Side-chain substitutions in an antibody Fv directed at a Parcubacteria endonuclease

The target is an endonuclease from the Parcubacteria group, or possibly one domain of it: MFFVYIIENNNGKLYIGQTYNLEKRILGHNELGKGYTSKFRPWKLVYSEKFDSRKEAMEREKYLKTGVGREWIKDNIKRA

The starting binder is an antibody Fv with a heavy and a light chain: VH: EVQLVESGGGLVQPGKSLKLSCEASGFSIVGLALHWVRQAPGRGLESVAYISYNSKSKKYADAVKGRFTVSRDNAKNLLFLQMNILKSEDTAMYYCARDYGSGLYWGQGTMVTVSS VL: DIQMTQSPSSLPASLGDRVTINCQASQDIQRNVNWYQQKPGKAPKLLIYYANLLADGVPSRFSGSGSGRDSSFTISSLESEDIGSYYCQQSLADPDTFGPGTKLEIK

Modelled complex:
């Protein structure tokens, strides 16, 4: 099972990712990782979506990272 | 103003067919995964069907596989459940729900009764 | 399919009580558990998602915890409007499956 997810920080910044293990990936964002997202902790899960294959998950992630996908997020993902 | 409204329920004899509709208003179903969940009288919740955001993945409870078909019409903002070969065990309140990935938002339900 | 169980099945409690409902999955579901409240004659309403996150507009007296196979849901101080049935749901694998429900009654 593969996940496409969206996390949000306290300032409303969003990050879109793909993973086979949602729990480990979010732990990485909030505690263990050193990449881009480590600079903007803490992160809260606000969306996830399951897929049977990595290809499907990658296609969805790619869509959500487009301008059309970002508009979809604004219209459909409620914050606060 | 944001709501899901199920329709098409009613009394039907075993072996017959029924098609449920779910109309979304105040939002677009484009890009959302959608669910049908049922609740037999006095019983708990049971997932019935799932359809992915692009309709390429459809999943069904074992009890309804081969009998029920989920579909969506994004242009009309509709979700459907075609129910064939109905059995008394299918008697339940049927809810449609939108999937935020972080949980379900439910309609009010439509009642289906399968009885001779 | 992942089977979900709940305990207790029925829970009589007094106003102001701290109440806890437990949920157990047949396999590791990590933090992929949601909790719903269903008041009599109404559709279910999401309270908790991803084990411990509050849905929008849900009072802070509701909380959740758990990872792996075991999850719990707590009302810190029971109020009269909390009467209804409570369901856990796993969202790790398709199909999503629900616990059998816990009926909460004010005695």
């Amino acid at each position: 099972m593969f996940f496409v997810y969206i996390i949000e920080n306290n300032n409303g910044k969003l990050y879109i990712g793909q993973t086979y293990n949602l729990e480990k990936r979010i732990l990485g964002h909030n505690e263990l990782g050193k990449g881009y997202t480590s600079k903007f902790r803490p992160w809260k899960l606000v969306y996830s979506e399951k897929f049977d294959s990595r290809k499907e998950a990658m296609e969805r992630e790619k869509y959500l990272k487009t301008g059309v996908g970002r508009e979809w997020i604004k219209d459909n993902i409620k914050r606060a | 103003e944001v709501q899901l409204v199920e329709s098409g329920g009613g009394l039907v004899q075993p072996g017959k067919s029924l098609k449920l509709s779910c109309e979304a208003s105040g939002f677009s179903i484009v890009g959302l995964a959608l669910h049908w969940v049922r609740q037999a009288p006095g019983r708990g919740l049971e997932s019935v069907a799932y359809i992915s955001y692009n309709s390429k993945s459809k999943k069904y409870a074992d009890a309804v596989k081969g009998r029920f078909t989920v579909s969506r019409d994004n242009a009309k903002n509709l979700l459907f459940l075609q129910m064939n070969i109905l059995k008394s065990e299918d008697t339940a309140m049927y809810y449609c729900a939108r999937d935020y990935g972080s949980g379900l938002y439910w309609g009010q339900g439509t009642m289906v009764t399968v009885s001779s | 399919d992942i089977q979900m169980t709940q305990s207790p099945s029925s829970l009589p409690a007094s106003l102001g009580d701290r109440v806890t409902i437990n949920c157990q999955a047949s396999q590791d579901i990590q933090r992929n558990v949601n909790w719903y409240q269903q008041k009599p004659g109404k559709a279910p309403k999401l309270l908790i998602y991803y084990a411990n996150l509050l849905a929008d507009g849900v009072p802070s007296r509701f909380s959740g915890s758990g990872s792996g196979r075991d999850s719990s849901f707590t009302i810190s101080s029971l109020e009269s409007e909390d009467i209804g049935s409570y369901y856990c749901q796993q969202s790790l694998a398709d199909p999503d499956t629900f616990g059998p429900g816990t009926k909460l009654e004010i005695k």

The site centres on the target strand from Lys44 to Phe51, followed by Asp52 in a loop. Around it lie helical patches at Leu22 to Ile26, at Arg60, and at Trp72 and Asn76, along with both ends of the target chain. Residues are numbered sequentially along each chain, without an antibody numbering scheme. Binder residues are marked heavy or light, and unmarked residues belong to the target. All structures and binding effects described here are predictions, and none has been measured.

1. The first step, light S91N in CDR-L3, leaves computed binding about the same, so the starting design remains the running best. Serine and asparagine both hydrogen-bond to Lys50 through their backbone, which probably explains why the exchange matters so little.

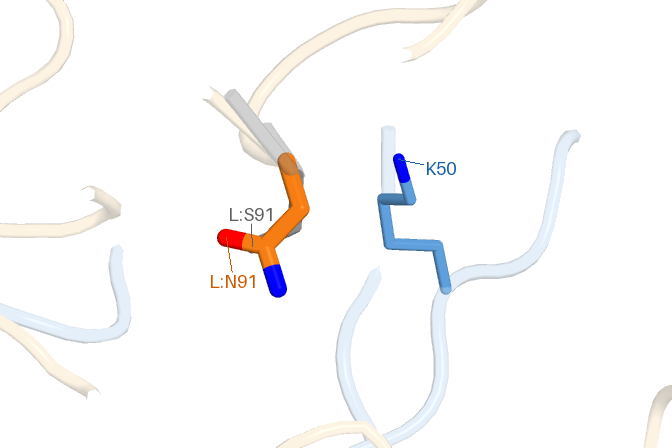
Light S91N beside Lys50, with the old side chain in gray, the new one in orange and the target in blue. Dashes in these pictures mark polar contacts in a single prediction; some don't hold up in repeat predictions, and the text doesn't count them.

2. With heavy R98Y in CDR-H3, the design ranks far lower and is set aside. Neither residue holds a steady contact with the target here, so the contacts do not explain the loss. One possibility is that the arginine supports the shape of its loop.

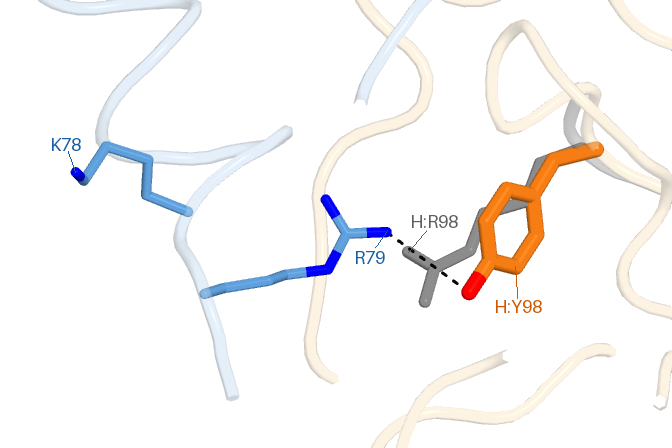
Heavy R98Y, shown with Lys78 and Arg79 of the target.

3. Heavy L32I in CDR-H1 and light D94S in CDR-L3 together leave the rank essentially unchanged, and neither is kept. Isoleucine rests against Trp72 as leucine does. The serine gives up the aspartate's salt bridge to Lys50 and only grazes that residue and Met1, but it also removes a negative charge near Asp52. Heavy Arg98 gains a hydrogen bond to the Asn76 backbone, so gains and losses may cancel.

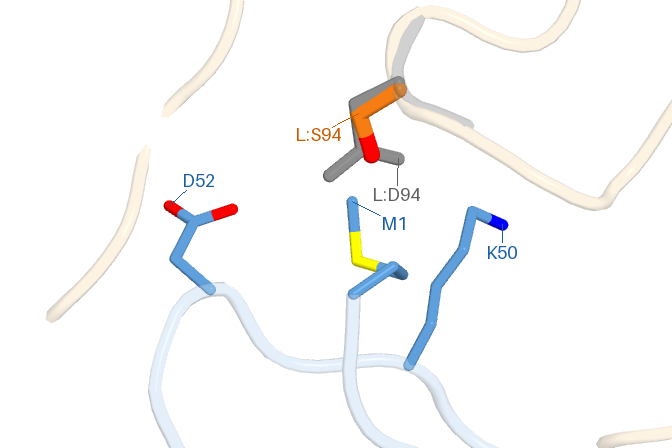
Light D94S with Met1, Lys50 and Asp52 of the target.

4. Heavy G101L in CDR-H3 is paired with light L53Y in CDR-L2, and computed binding goes up. Both enter the running best. Heavy Leu101 keeps a backbone hydrogen bond to Ser48 and adds hydrophobic packing against Val46, for which glycine has no side chain. Light Tyr53 lies against Lys44, like the leucine it replaces. Elsewhere, heavy Val2 meets Ala80, heavy Arg98 bonds to the Asn76 backbone, and heavy Asp99 comes close to the similarly charged Glu49. The Val46 contact is a plausible source of the gain, although this step alone cannot separate the substitutions.

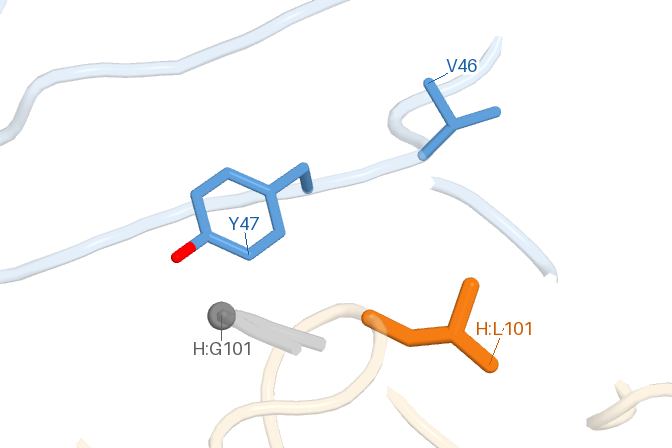
Heavy G101L with Val46 and Tyr47 of the target, the old binder superimposed on the new pose.

5. The combination of heavy S102G in CDR-H3 and light S91W ranks lower and is dropped. Heavy position 102 trades faint contacts with Leu45 and Ser48 for one with Val46. The tryptophan retains the backbone bond to Lys50 and spreads over Phe3, Leu22 and Ser48. More packing appears at Leu45, Asn76 and Ile77, while heavy Val2 and heavy Arg98 lose their contacts. Added packing therefore does not ensure a higher rank. The bulky ring may shift the interface, or the glycine may loosen its loop.

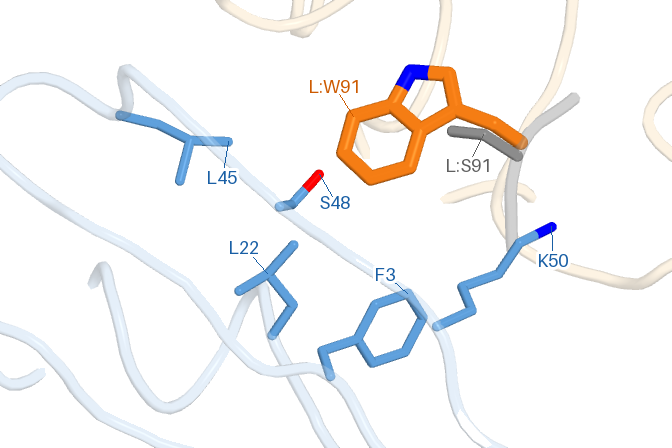
Light S91W among Phe3, Leu22, Leu45, Ser48 and Lys50 of the target.

6. When light S91G and light D96S are made together in CDR-L3, computed binding goes down sharply, and the running best stands. Glycine preserves the backbone bond to Lys50, whereas light Ser96 loses the aspartate's salt bridge to that lysine and finds no lasting partner. Heavy Tyr100 engages Asn76 and Ile77 as heavy Val2 and heavy Arg98 disengage. The missing charge pair is the likeliest cause, though it is not tested alone.

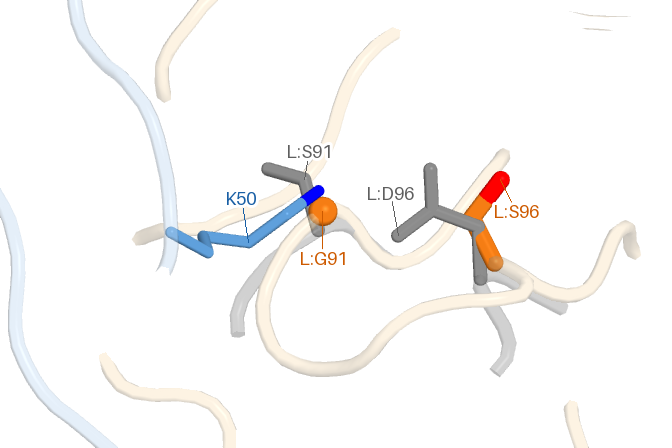
Light S91G and light D96S around Lys50 of the target.

7. Light D94T ranks far lower and is not retained. The aspartate packs against Met1 and forms a salt bridge with Lys50, while threonine merely brushes both. Heavy Val2 and heavy Tyr105 also leave Ala80, although light Tyr53 gains Leu45. The lost bridge cannot be the whole explanation, because serine loses it in step 3 without a net penalty. Threonine's branched shape, the different background or the accompanying substitution in that step may account for the difference.

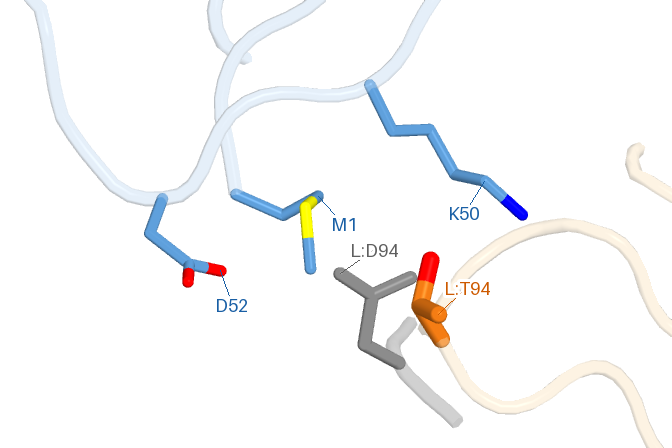
Light D94T with Met1, Lys50 and Asp52 of the target.

8. With heavy L32M, computed binding goes up, giving a new running best. Leucine contacts only Trp72, whereas the longer, more flexible methionine reaches Asn76 as well, one helical turn away. New hydrogen bonds join the heavy Gly31 backbone to Trp72 and heavy Asp99 to Tyr47. Fuller coverage of this helix probably contributes to the gain.

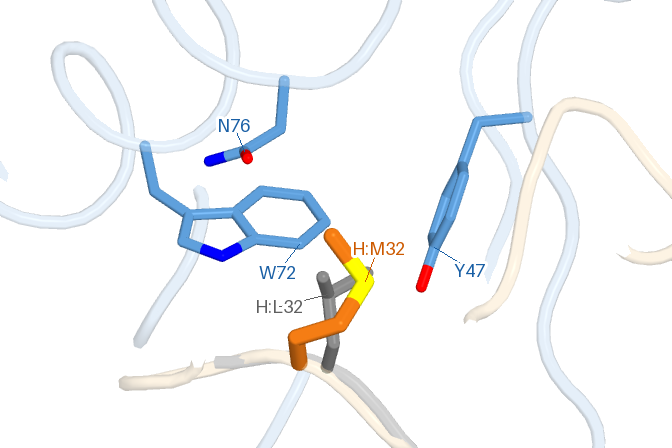
Heavy L32M with Tyr47, Trp72 and Asn76 of the target.

9. Heavy G26A in CDR-H1 and heavy Y53P in CDR-H2 together rank far lower and are discarded. In the running best, the glycine backbone bonds to Arg79 and the tyrosine lies against Phe51 and Arg60. The variant cannot be placed reliably on the target, so its contacts are unknown. Proline removes an aromatic surface and constrains the backbone, making it a reasonable suspect, but either substitution could contribute.

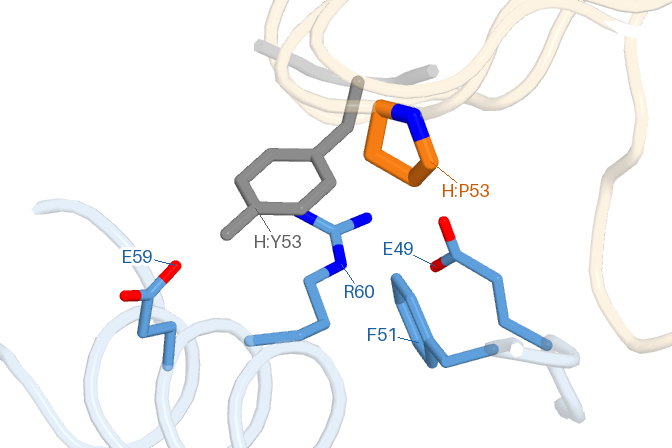
Heavy Y53P superimposed on the earlier design's pose, with Glu49, Phe51, Glu59 and Arg60 of the target.

10. Heavy D99N in CDR-H3 ranks higher and is carried forward. The aspartate hydrogen-bonds to Tyr47 but places a negative charge near Glu49. Asparagine, similar in size and neutral, keeps the bond and also packs against Tyr47. Relief of repulsion is the likely benefit, apparently outweighing a lost hydrogen bond from light Tyr50 to the Glu23 backbone.

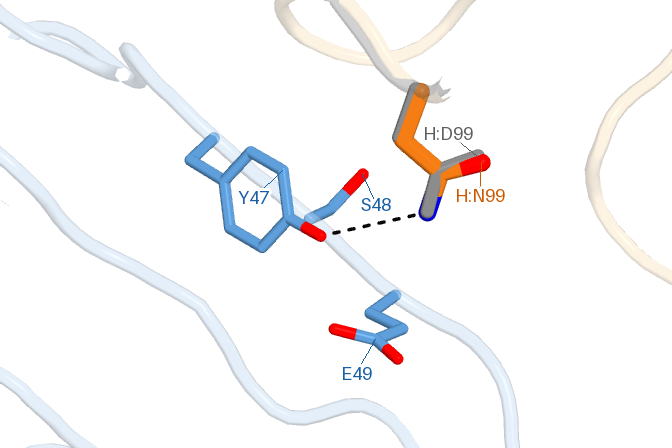
Heavy D99N beside Tyr47, Ser48 and Glu49 of the target.

11. The framework substitution light Y49I makes little difference to computed binding and is not adopted. Tyrosine packs against Leu45 and bonds to its backbone, whereas isoleucine scarcely reaches it. Light Arg31 also loses Glu23. Light Tyr53 picks up contact with Leu45, which may compensate.

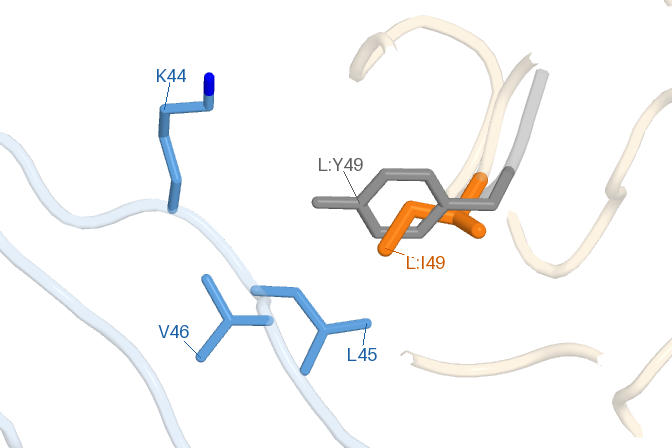
Light Y49I alongside Lys44, Leu45 and Val46 of the target.

12. Heavy G26M ranks about level with the running best, which stays in place. The glycine's backbone bond to Arg79 disappears, and methionine makes no persistent contact. That bond thus seems dispensable, which strengthens the suspicion of proline in step 9.

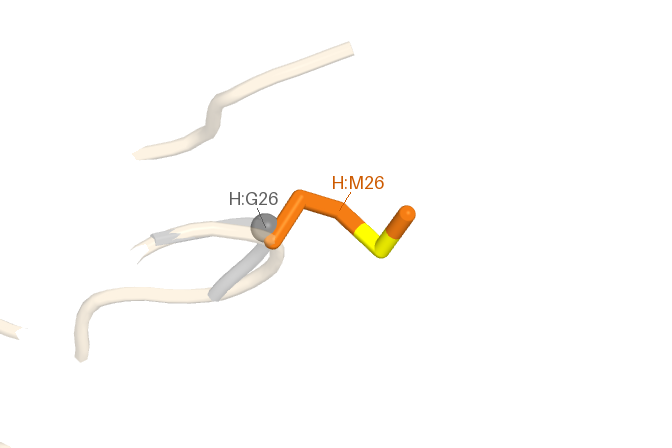
Heavy G26M, with no target residue near enough to be drawn.

13. With light S91G alone, computed binding holds steady, and the serine stays. The backbone bond to Lys50 survives without a side chain. Although the background has since changed, this points to light D96S as the main cause of the fall in step 6.

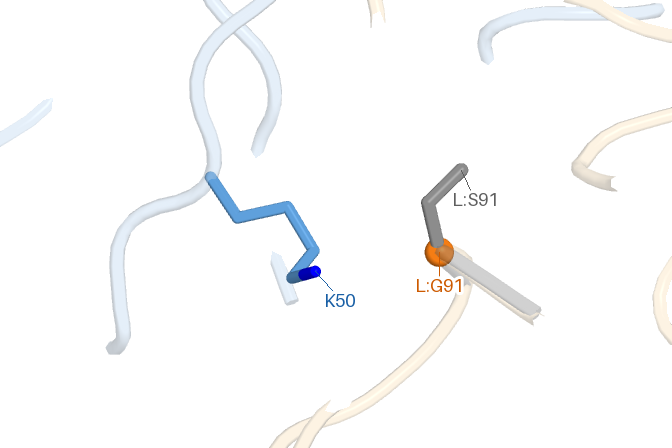
Light S91G next to Lys50 of the target.

14. Light D56Q in CDR-L2 ranks much the same and is not kept. The aspartate rests against Ala80, while glutamine only skims Lys78. This contact with the target's last residue appears to contribute little.

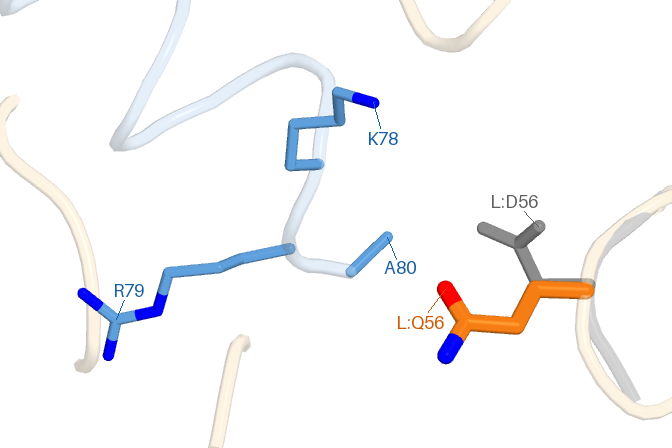
Light D56Q with Lys78, Arg79 and Ala80 of the target.

15. After heavy M32N, computed binding is about unchanged, so methionine remains. Asparagine still lies against Trp72 and replaces packing at Asn76 with a hydrogen bond. Heavy Arg98 gains a bond to the Arg79 backbone, while heavy Asn99 loses its bond to Tyr47. Reaching both helix residues may matter more here than hydrophobicity.

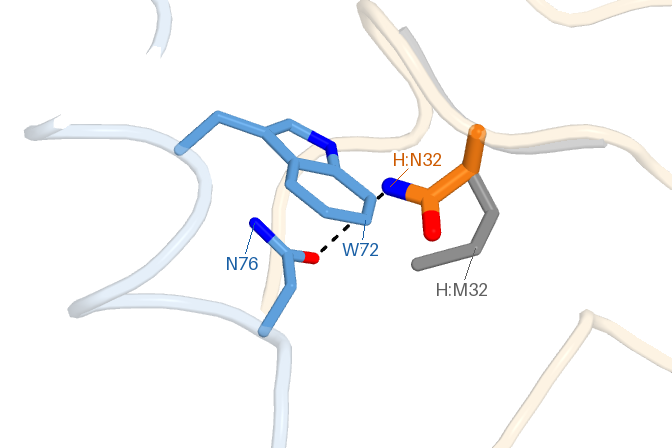
Heavy M32N with Trp72 and Asn76 of the target.

16. Light Y53L, which restores the starting residue, ranks about equally, and the tyrosine is retained. Both side chains pack against Lys44. The ring seems unnecessary in this background, suggesting that heavy G101L supplies most of the gain in step 4.

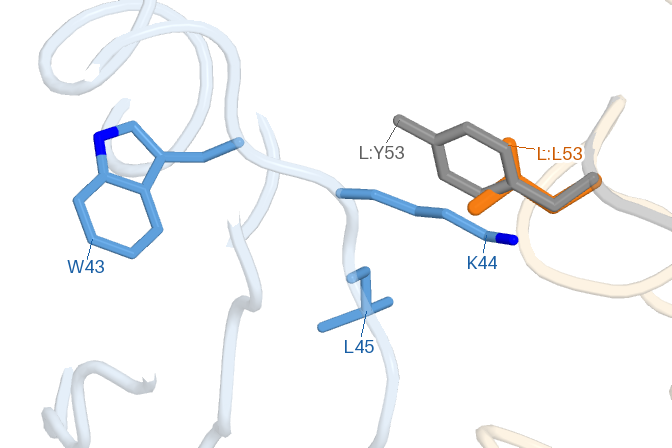
Light Y53L with Trp43, Lys44 and Leu45 of the target.

The overall best design is that of step 10, carrying heavy L32M, heavy D99N, heavy G101L and light L53Y. It ranks far higher than the start, and its interface is predicted with confidence.

Its sequence is: VH: EVQLVESGGGLVQPGKSLKLSCEASGFSIVGMALHWVRQAPGRGLESVAYISYNSKSKKYADAVKGRFTVSRDNAKNLLFLQMNILKSEDTAMYYCARNYLSGLYWGQGTMVTVSS VL: DIQMTQSPSSLPASLGDRVTINCQASQDIQRNVNWYQQKPGKAPKLLIYYANYLADGVPSRFSGSGSGRDSSFTISSLESEDIGSYYCQQSLADPDTFGPGTKLEIK

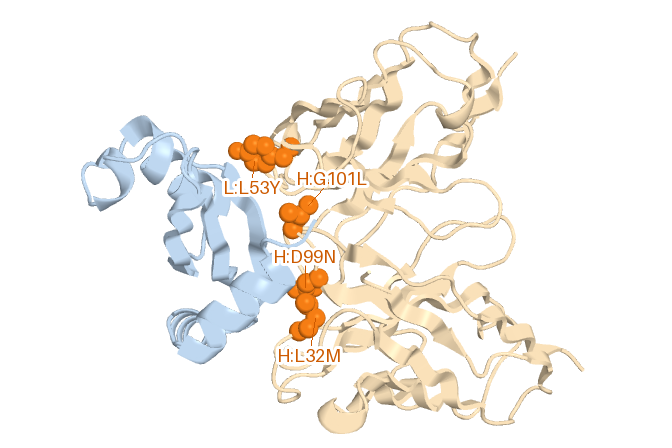
The whole final complex, with the target in pale blue, the binder in pale orange and the side chains that differ from the start as orange spheres.

Along the target's central strand, the predictions favor a hydrophobic side chain at heavy 101 that covers Val46 while its backbone pairs with Ser48, and a neutral amide at heavy 99 against Tyr47. At heavy 32 they favor a residue that reaches both Trp72 and Asn76, as methionine and asparagine do. Lys50 appears best served by aspartate at light 96, and also at light 94, where the evidence is more mixed. Heavy Arg98 is worth preserving, as probably is the aromatic heavy Tyr53 against Phe51 and Arg60. Light Tyr50 on Leu22, Ile26 and Leu45 and the salt bridge from heavy Lys59 to Asp52 appear in both the starting and final designs, but are untested.

Heavy 26 and light 49, 53 and 56 tolerate the single substitutions tried, and light 91 accepts small residues. The predictions argue against a negative charge at heavy 99 near Glu49, tyrosine at heavy 98 and threonine at light 94. On the weaker evidence of paired substitutions, they also disfavor removing the charge at light 96, placing proline at heavy 53, and combining tryptophan at light 91 with glycine at heavy 102.